Reading a nanobody interface with a DUF2288 protein

An aspartate sits in a loop of our target, a charged residue beside a patch of greasy side chains. The target is a DUF2288 domain-containing protein from Pseudomonadota, and our binder is a nanobody. Every structure and binding effect here is a model's prediction, and none is an experimental finding.

Target sequence: MTDQQKVPLAQKLNLETAQISWKELEPYFAGGKLICVSSDLDMLIVAEQIVADNAPVMKGWMAEEKVGQVSDEQAMRWSADNTLLWAVVIKPWILVQERSTY

Starting nanobody: DVQLQESGGGSVQAGGSLTLSCTASGLTFRNYFMGWYRQAPGKERELIATIFKTFFAKYKDSVQGRFIITRDNTGDNTKSTVTLQMNRLKPEDTAVYYCNTENVDTGAETWGQGTRVTVSS

Backbone model:
């Protein structure tokens, strides 16, 4: 039994980060729960701004299309390859980000 | 307890615009969805727009691009106002519109009394 309520928020978010296949994420996409984060951004920093309700920063990222809902086009691409994505849970959302390929 | 006050309904010609407003009062609105549902005569109530925090908005496909939901939290987040800007209205948008809040953690909901919108062809 793990008591995550006593760890700092940043550490809790790191502990909840996972690599998850699109197949496993697809039901949450259908439910509208997925937020795509551009590879330009640190997903945990984005998560912190969501928790803080930092609207100016979040609206800026959304206007630049660096943070937003997963599009149907994006979902189709990920579905074709069953892409493995980084994910972190920020209730009620799951943030997802493409993994860097070298 | 969450209390909701709605305003802004009325009649408009097709192609026109209306703005609905809903103010929620009570404590701790940090983890609440706020949104708008509508119910046309003889149909089930349907979700048309929702917003989480002051920036994550989602829309039903039939209103995407025409309706804009915004939310403003004031003070220590004990009062929150959600606004639905409805543009390019169509007769099929005629319905009673309901403001709704949902607690993210518990799922508990509070509903407004409803605001009638009539769009004439």
């Amino acid at each position: 039994m793990t008591d995550q309520q006593k760890v700092p928020l940043a550490q809790k978010l790191n502990l909840e980060t996972a690599q998850i296949s699109w197949k496993e994420l697809e039901p949450y996409f259908a439910g509208g729960k997925l937020i795509c984060v551009s590879s330009d951004l640190d997903m945990l920093i984005v998560a912190e701004q969501i928790v803080a309700d930092n609207a100016p920063v979040m609206k800026g990222w959304m206007a630049e299309e660096k943070v937003g809902q997963v599009s149907d086009e994006q979902a189709m691409r990920w579905s074709a390859d069953n892409t493995l994505l980084w994910a972190v849970v920020i209730k009620p959302w799951i943030l997802v980000q493409e993994r860097s390929t070298y | 307890d969450v209390q909701l006050q709605e305003s802004g309904g009325g009649s408009v010609q097709a192609g026109g615009s209306l703005t609905l407003s809903c103010t929620a009062s009570g404590l701790t609105f940090r983890n609440y969805f706020m949104g708008w549902y509508r119910q046309a005569p003889g149909k089930e109530r349907e979700l048309i727009a929702t917003i989480f925090k002051t920036f994550f908005a989602k829309y039903k496909d039939s209103v995407q691009g025409r309706f804009i939901i915004t939310r403003d939290n004031t003070g220590d987040n004990t009062k929150s106002t959600v606004t639905l800007q409805m543009n390019r209205l169509k007769p099929e948008d005629t319905a009673v519109y309901y403001c709704n809040t949902e607690n993210v953690d518990t799922g508990a909901e509070t509903w407004g009394q409803g605001t009638r919108v009539t769009v004439s062809s």

Numbering runs sequentially along each chain, without an antibody scheme. That aspartate is the target's D53, and the nanobody meets it mainly through CDR2. Each step makes one or more swaps in the parent sequence, meaning the best design so far.

Q: We begin in CDR2 with F to A at position 52 and F to H at 55. F52 rests on target P92 and W93, and F55 on target I50, D53, A55, M58 and K59. Do these swaps gain affinity?

A: No, they reduce predicted affinity, and no reliable binding arrangement emerges. Lost hydrophobic packing is a plausible cause, at either position.

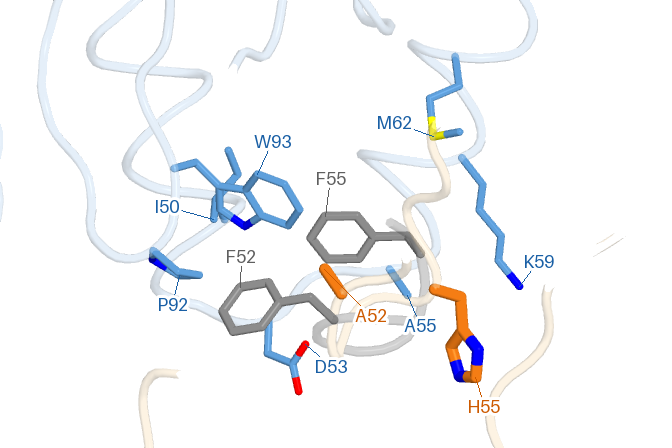
The swaps at 52 and 55 near target I50, P92 and W93, with old side chains gray, new ones orange and target residues blue. Dashes in these pictures mark polar contacts in a single prediction; the discussion ignores those that don't recur across predictions.

Q: Take T to R at position 54 in CDR2, where threonine touches target D53 and hydrogen-bonds to it. Is binding increased, decreased or unchanged?

A: Greatly increased, in the prediction, and this becomes the parent sequence. R54 keeps the hydrogen bond from its own backbone, bonds to the backbone of target D53, forms a salt bridge with that aspartate and reaches target A55. A long, positive side chain probably suits this acidic spot by supplying both charge pairing and packing.

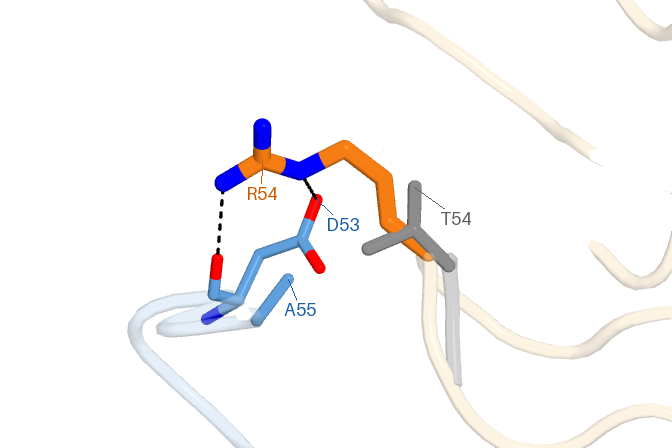
T to R at position 54, with target D53 and A55.

Q: A short answer, please: what should we expect from N to V at position 31, a CDR1 residue that only grazes target K91?

A: Expect much weaker binding. The model cannot place the nanobody with confidence. So faint a contact does not explain the loss, though a branched valine may disturb the loop's shape.

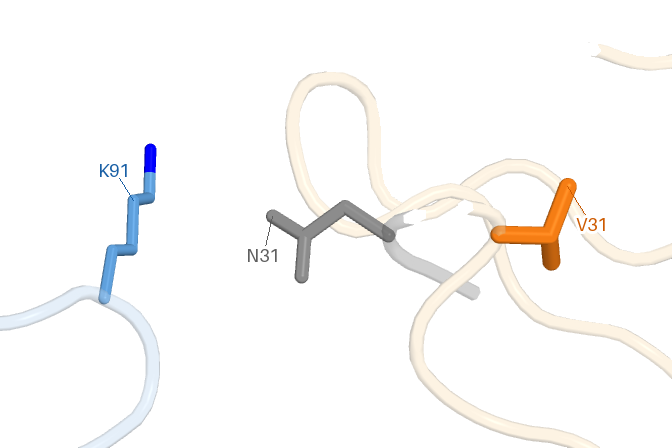
N to V at position 31, with target K91.

Q: In CDR1, F33 lies against target P92 and W93. In CDR2, K53 touches target D53 and hydrogen-bonds to the backbone of target V51. Do F to M at position 33 and K to D at 53 bring stronger binding?

A: No, modelled binding weakens sharply, leaving no dependable complex. The new aspartate may repel the target's D53, and methionine lacks a flat ring, but we cannot separate the effects.

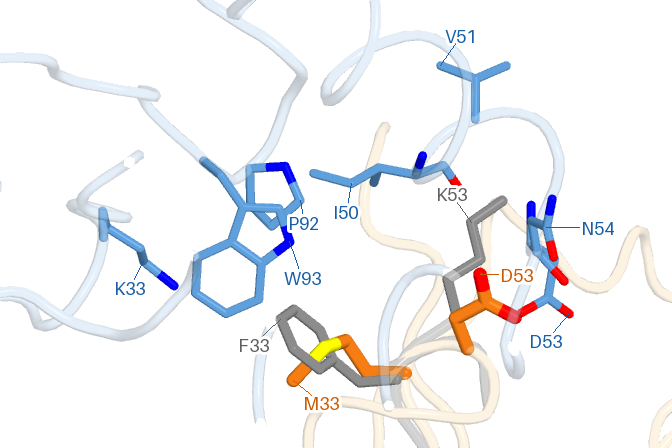
The swaps at 33 and 53, with target V51, D53, P92 and W93.

Q: Consider F to K at position 55, F to Y at 56 and V to F at 104. F55 covers the target's patch around I50 and M58, F56 contacts target I35, M58, M62, V67 and W93, and V104 in CDR3 meets target K91 and P92. Is this a gain in affinity?

A: No, predicted affinity falls steeply, and the placement is uncertain. A charge or hydroxyl may be costly on this greasy surface, or the larger residue at 104 may crowd it.

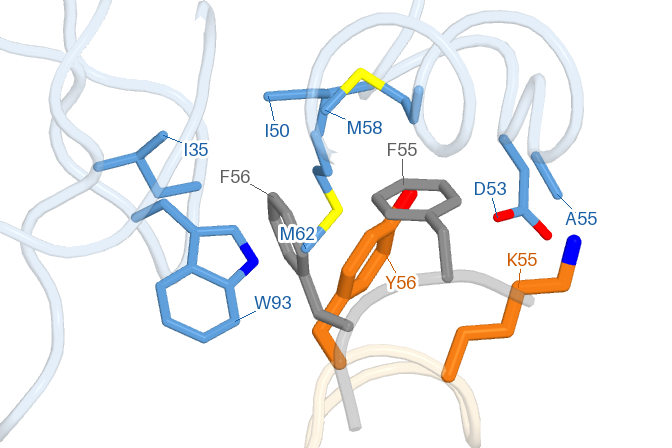
The swaps at 55 and 56, with target I35, I50, M58, M62 and W93.

Q: Now try R to L at position 30, a CDR1 site with no lasting target contact, and K to L at 53, which engages target V51 and D53. How would you classify the effect on binding?

A: Greatly decreased, by computation, with no trustworthy structure to inspect. Leucine's side chain cannot donate lysine's hydrogen bond, which may matter, although position 30 could contribute.

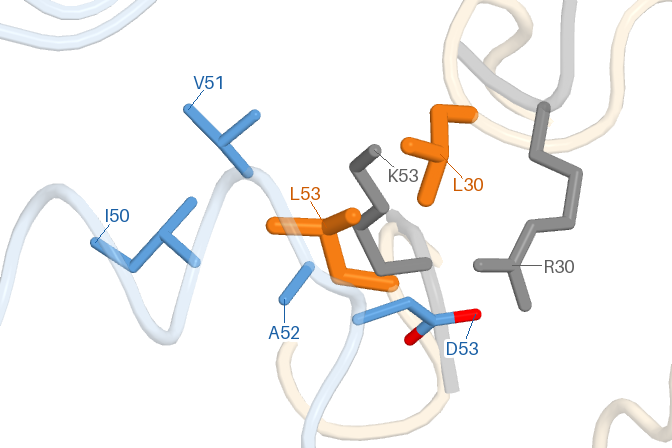
The leucine swaps at 30 and 53, with target I50, V51, A52 and D53.

Q: Briefly, what is the expected effect of R to Y at position 30 with F to M at 52? R30 has no steady partner, while F52 leans on target P92 and W93.

A: The pair is expected to diminish binding. Y30 finds no partner either, and M52 keeps only W93. Binder F33 also loses W93, and K53 loses its bond to target V51, suggesting that a ring at 52 helps seat its neighbours.

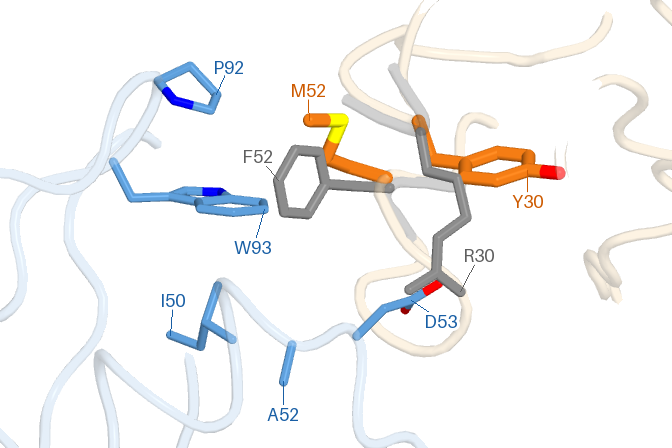
The swaps at 30 and 52, with target I50, P92 and W93.

Q: Do F to A at position 33, K to R at 53 and E to Q at 109 give stronger binding than the parent sequence? F33 touches target P92 and W93, K53 touches target V51 and D53, and E109 in CDR3 has no consistent contact.

A: No, predicted binding is far weaker, and no clear docking emerges. Removing the ring at 33 is a reasonable suspect, though three swaps leave the cause open.

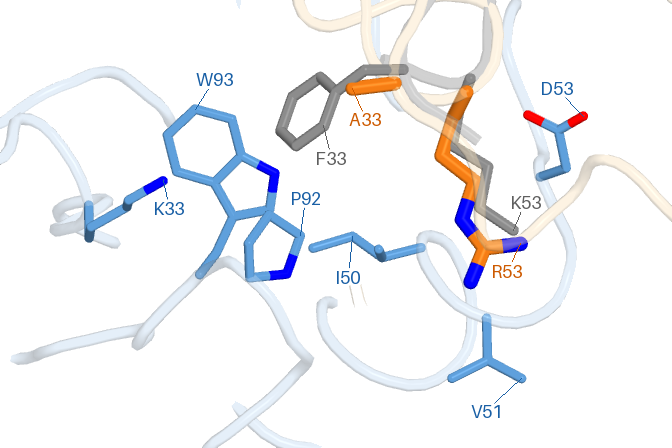
The swaps at 33 and 53, with target V51, D53, P92 and W93.

Q: Next come R to G at position 30 and F to Q at 56. R30 holds nothing on the target, and F56 nestles among target I35, M58, M62, V67 and W93. Does affinity rise?

A: No, computed affinity drops greatly, and the binding geometry is unresolved. Polar glutamine probably replaces the ring poorly among these hydrophobic residues, and glycine may also loosen CDR1.

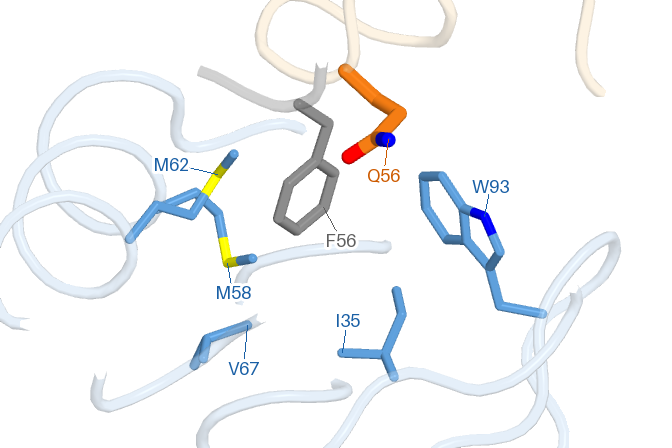
F to Q at position 56, with target I35, M58, M62, V67 and W93.

Q: Take F to L at position 33, R to G at 54 and K to N at 58. F33 sits on target P92 and W93, R54 pairs with target D53, and K58 in CDR2 just brushes target Q69. Is binding increased, decreased or unchanged?

A: Predicted binding is much decreased, without a convincing fit. Glycine cannot make the salt bridge, which is likely part of the cost.

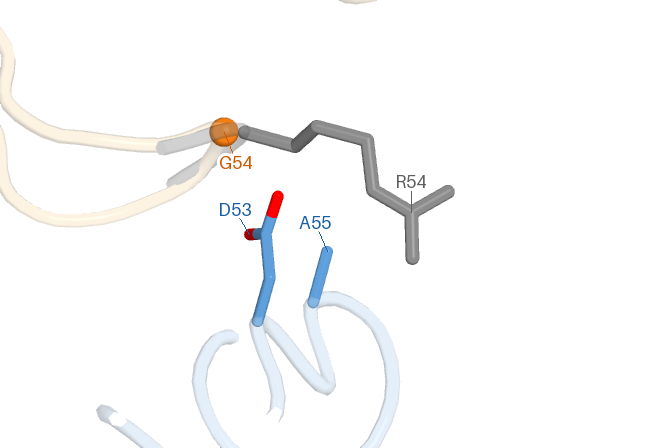
R to G at position 54, with target D53 and A55.

Q: What would you expect from F to Y at position 52 with E to Q at 109? F52 contacts target P92 and W93, while E109 has no regular partner.

A: They are expected to enhance binding, and both join the parent sequence. Y52 keeps both contacts, and Q109 still has none. Binder N31 now hydrogen-bonds to the backbone of target K91, and K53 reaches target I50. Tyrosine may adjust the seating while preserving the ring, but removing a negative charge at 109 could also help.

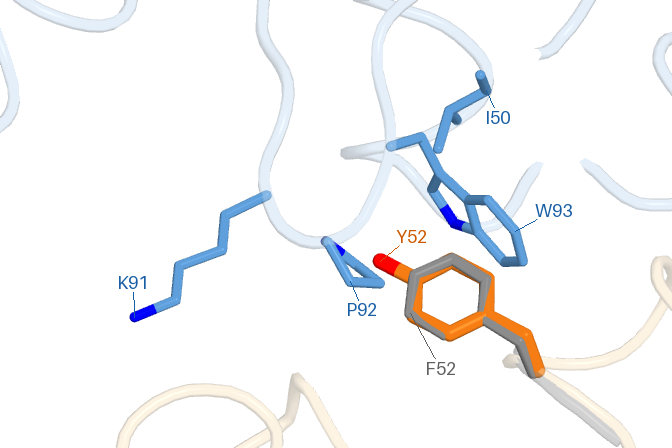
F to Y at position 52, with target I50, K91, P92 and W93.

Q: Do F to K at position 33 and K to R at 53 strengthen binding? F33 still rests on target P92 and W93, and K53 meets target I50, V51 and D53.

A: No, modelled binding weakens greatly. The new lysine loses the ring's packing and lies near the target's own K33, so repulsion is likely. R53 still touches target D53 but shifts its hydrogen bond to the backbone of I50. Binder F55 gains target M62, evidently too little to compensate.

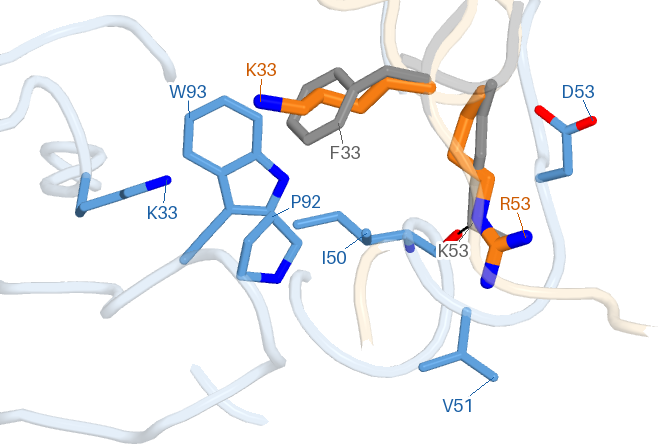
The swaps at 33 and 53, with target K33, I50, D53, P92 and W93.

Q: Consider F to Q at position 33, R to Y at 54 and F to L at 55. On the target, the old residues touch P92 and W93, then D53 and A55, then I50, D53, A55 and M58, respectively. Is affinity gained?

A: No, predicted affinity is far lower, and the nanobody's position is unclear. Two packing rings and a positive charge go at once, and any of them could matter.

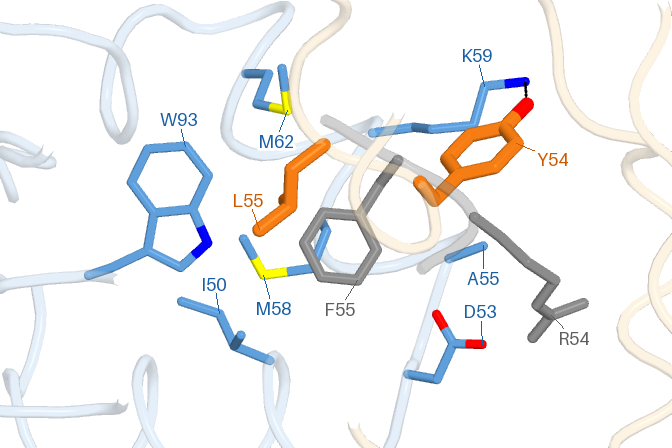
The swaps at 54 and 55, with target I50, D53, A55 and M58.

Q: How would you classify R to Y at position 54 alone, replacing the arginine that meets target D53 and A55?

A: Computed binding is greatly decreased, again without a reliable complex. Tyrosine is large and can hydrogen-bond, so we infer that arginine's charge or flexibility matters more than bulk.

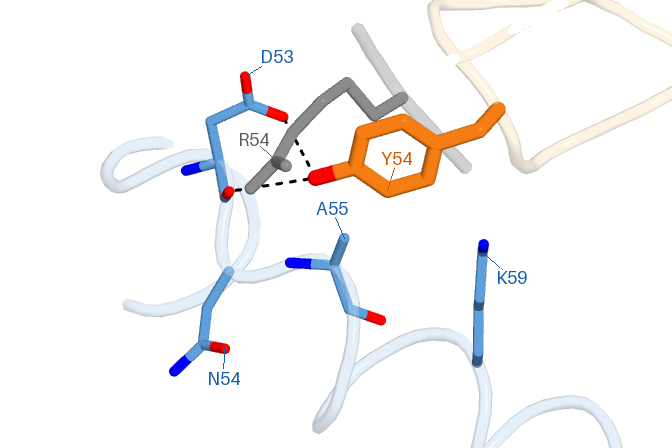
R to Y at position 54, with target D53, N54, A55 and K59.

Q: What should Y to F at position 52 and F to D at 55 do? Y52 lies on target P92 and W93, and F55 on target I50, D53, A55 and M58.

A: They are expected to diminish binding severely, and no arrangement is credible. Phenylalanine at 52 serves in earlier designs, so suspicion falls on the new aspartate, facing a greasy patch beside the target's negative D53.

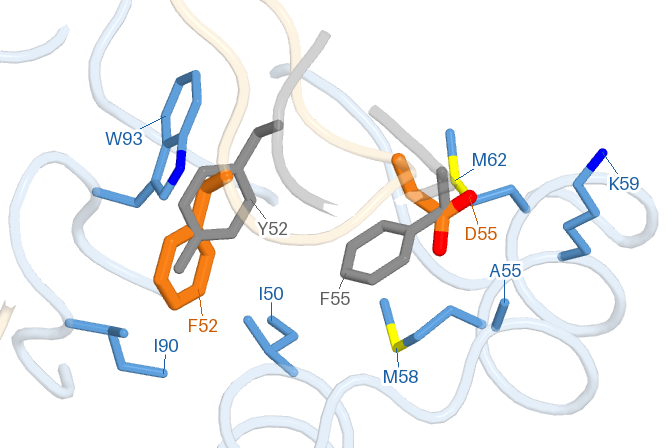
The swaps at 52 and 55, with target I50, A55, M58 and W93.

Q: Take A to T at position 57 in CDR2, with E to R at 102 and A to K at 108 in CDR3. None of the old residues steadily touches the target. Does stronger binding result?

A: Yes, stronger binding is predicted, and all three enter the parent sequence. The new residues make no steady contact either, and K53 loses its packing on target I50, so contacts do not explain the gain. Added positive charge might suit a target that is acidic overall, but that is conjecture.

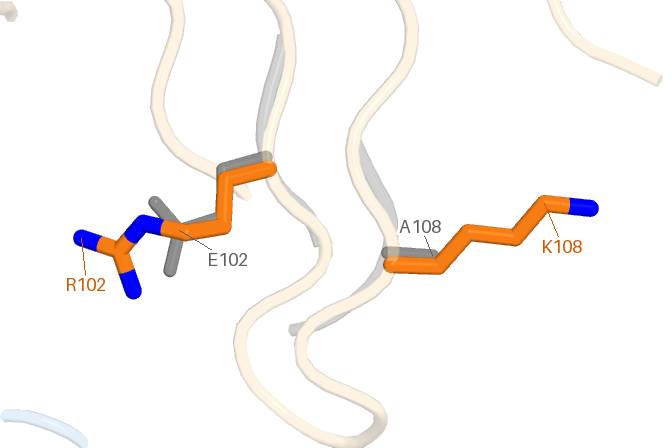
The swaps at 102 and 108, with no target residue near enough to draw.

Q: Try F to L at position 33, which touches target P92 and W93, and R to T at 54, which touches target D53 and A55. Is binding increased, decreased or unchanged?

A: Greatly decreased, the model predicts. L33 makes no steady contact. T54 hydrogen-bonds to target D53 but lacks the salt bridge and the reach to A55, and binder N31 loses its bond to target K91. Both swaps probably contribute.

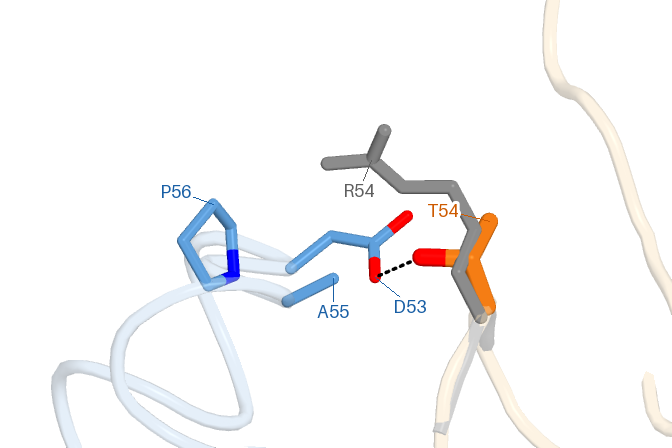
R to T at position 54, with target D53, A55 and P56.

The best design therefore carries F to Y at position 52, T to R at 54, A to T at 57, E to R at 102, A to K at 108 and E to Q at 109. It is predicted to bind far better than the start, with a confidently modelled interface.

Final nanobody: DVQLQESGGGSVQAGGSLTLSCTASGLTFRNYFMGWYRQAPGKERELIATIYKRFFTKYKDSVQGRFIITRDNTGDNTKSTVTLQMNRLKPEDTAVYYCNTRNVDTGKQTWGQGTRVTVSS

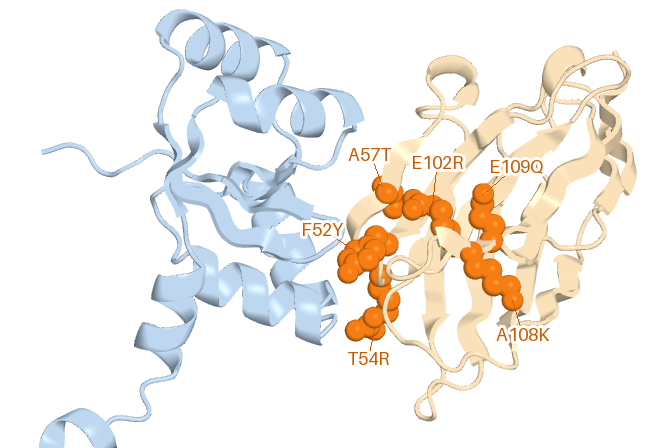
The final complex, with the target pale blue, the binder pale orange and side chains that differ from the start as orange spheres.

So what does this target want? The predictions favor arginine at binder position 54, the one gain traced to a single swap. It pairs with target D53, which also takes a hydrogen bond from framework N73. They favor phenylalanines at 55 and 56 on the hydrophobic patch around target I50, M58 and M62, and aromatic rings at 33 and 52 against target P92 and W93, with binder V104 alongside. Lysine at 53 and asparagine at 31 supply hydrogen bonds to the target's backbone. Much of this evidence comes from combined swaps, so it supports the pattern more firmly than any one residue.

The predictions discourage trading those rings for small, polar or charged side chains, putting valine at 31, and placing like charges beside target D53 or K33. Away from the contacts, a more positive CDR3 may help, though its effect is never isolated.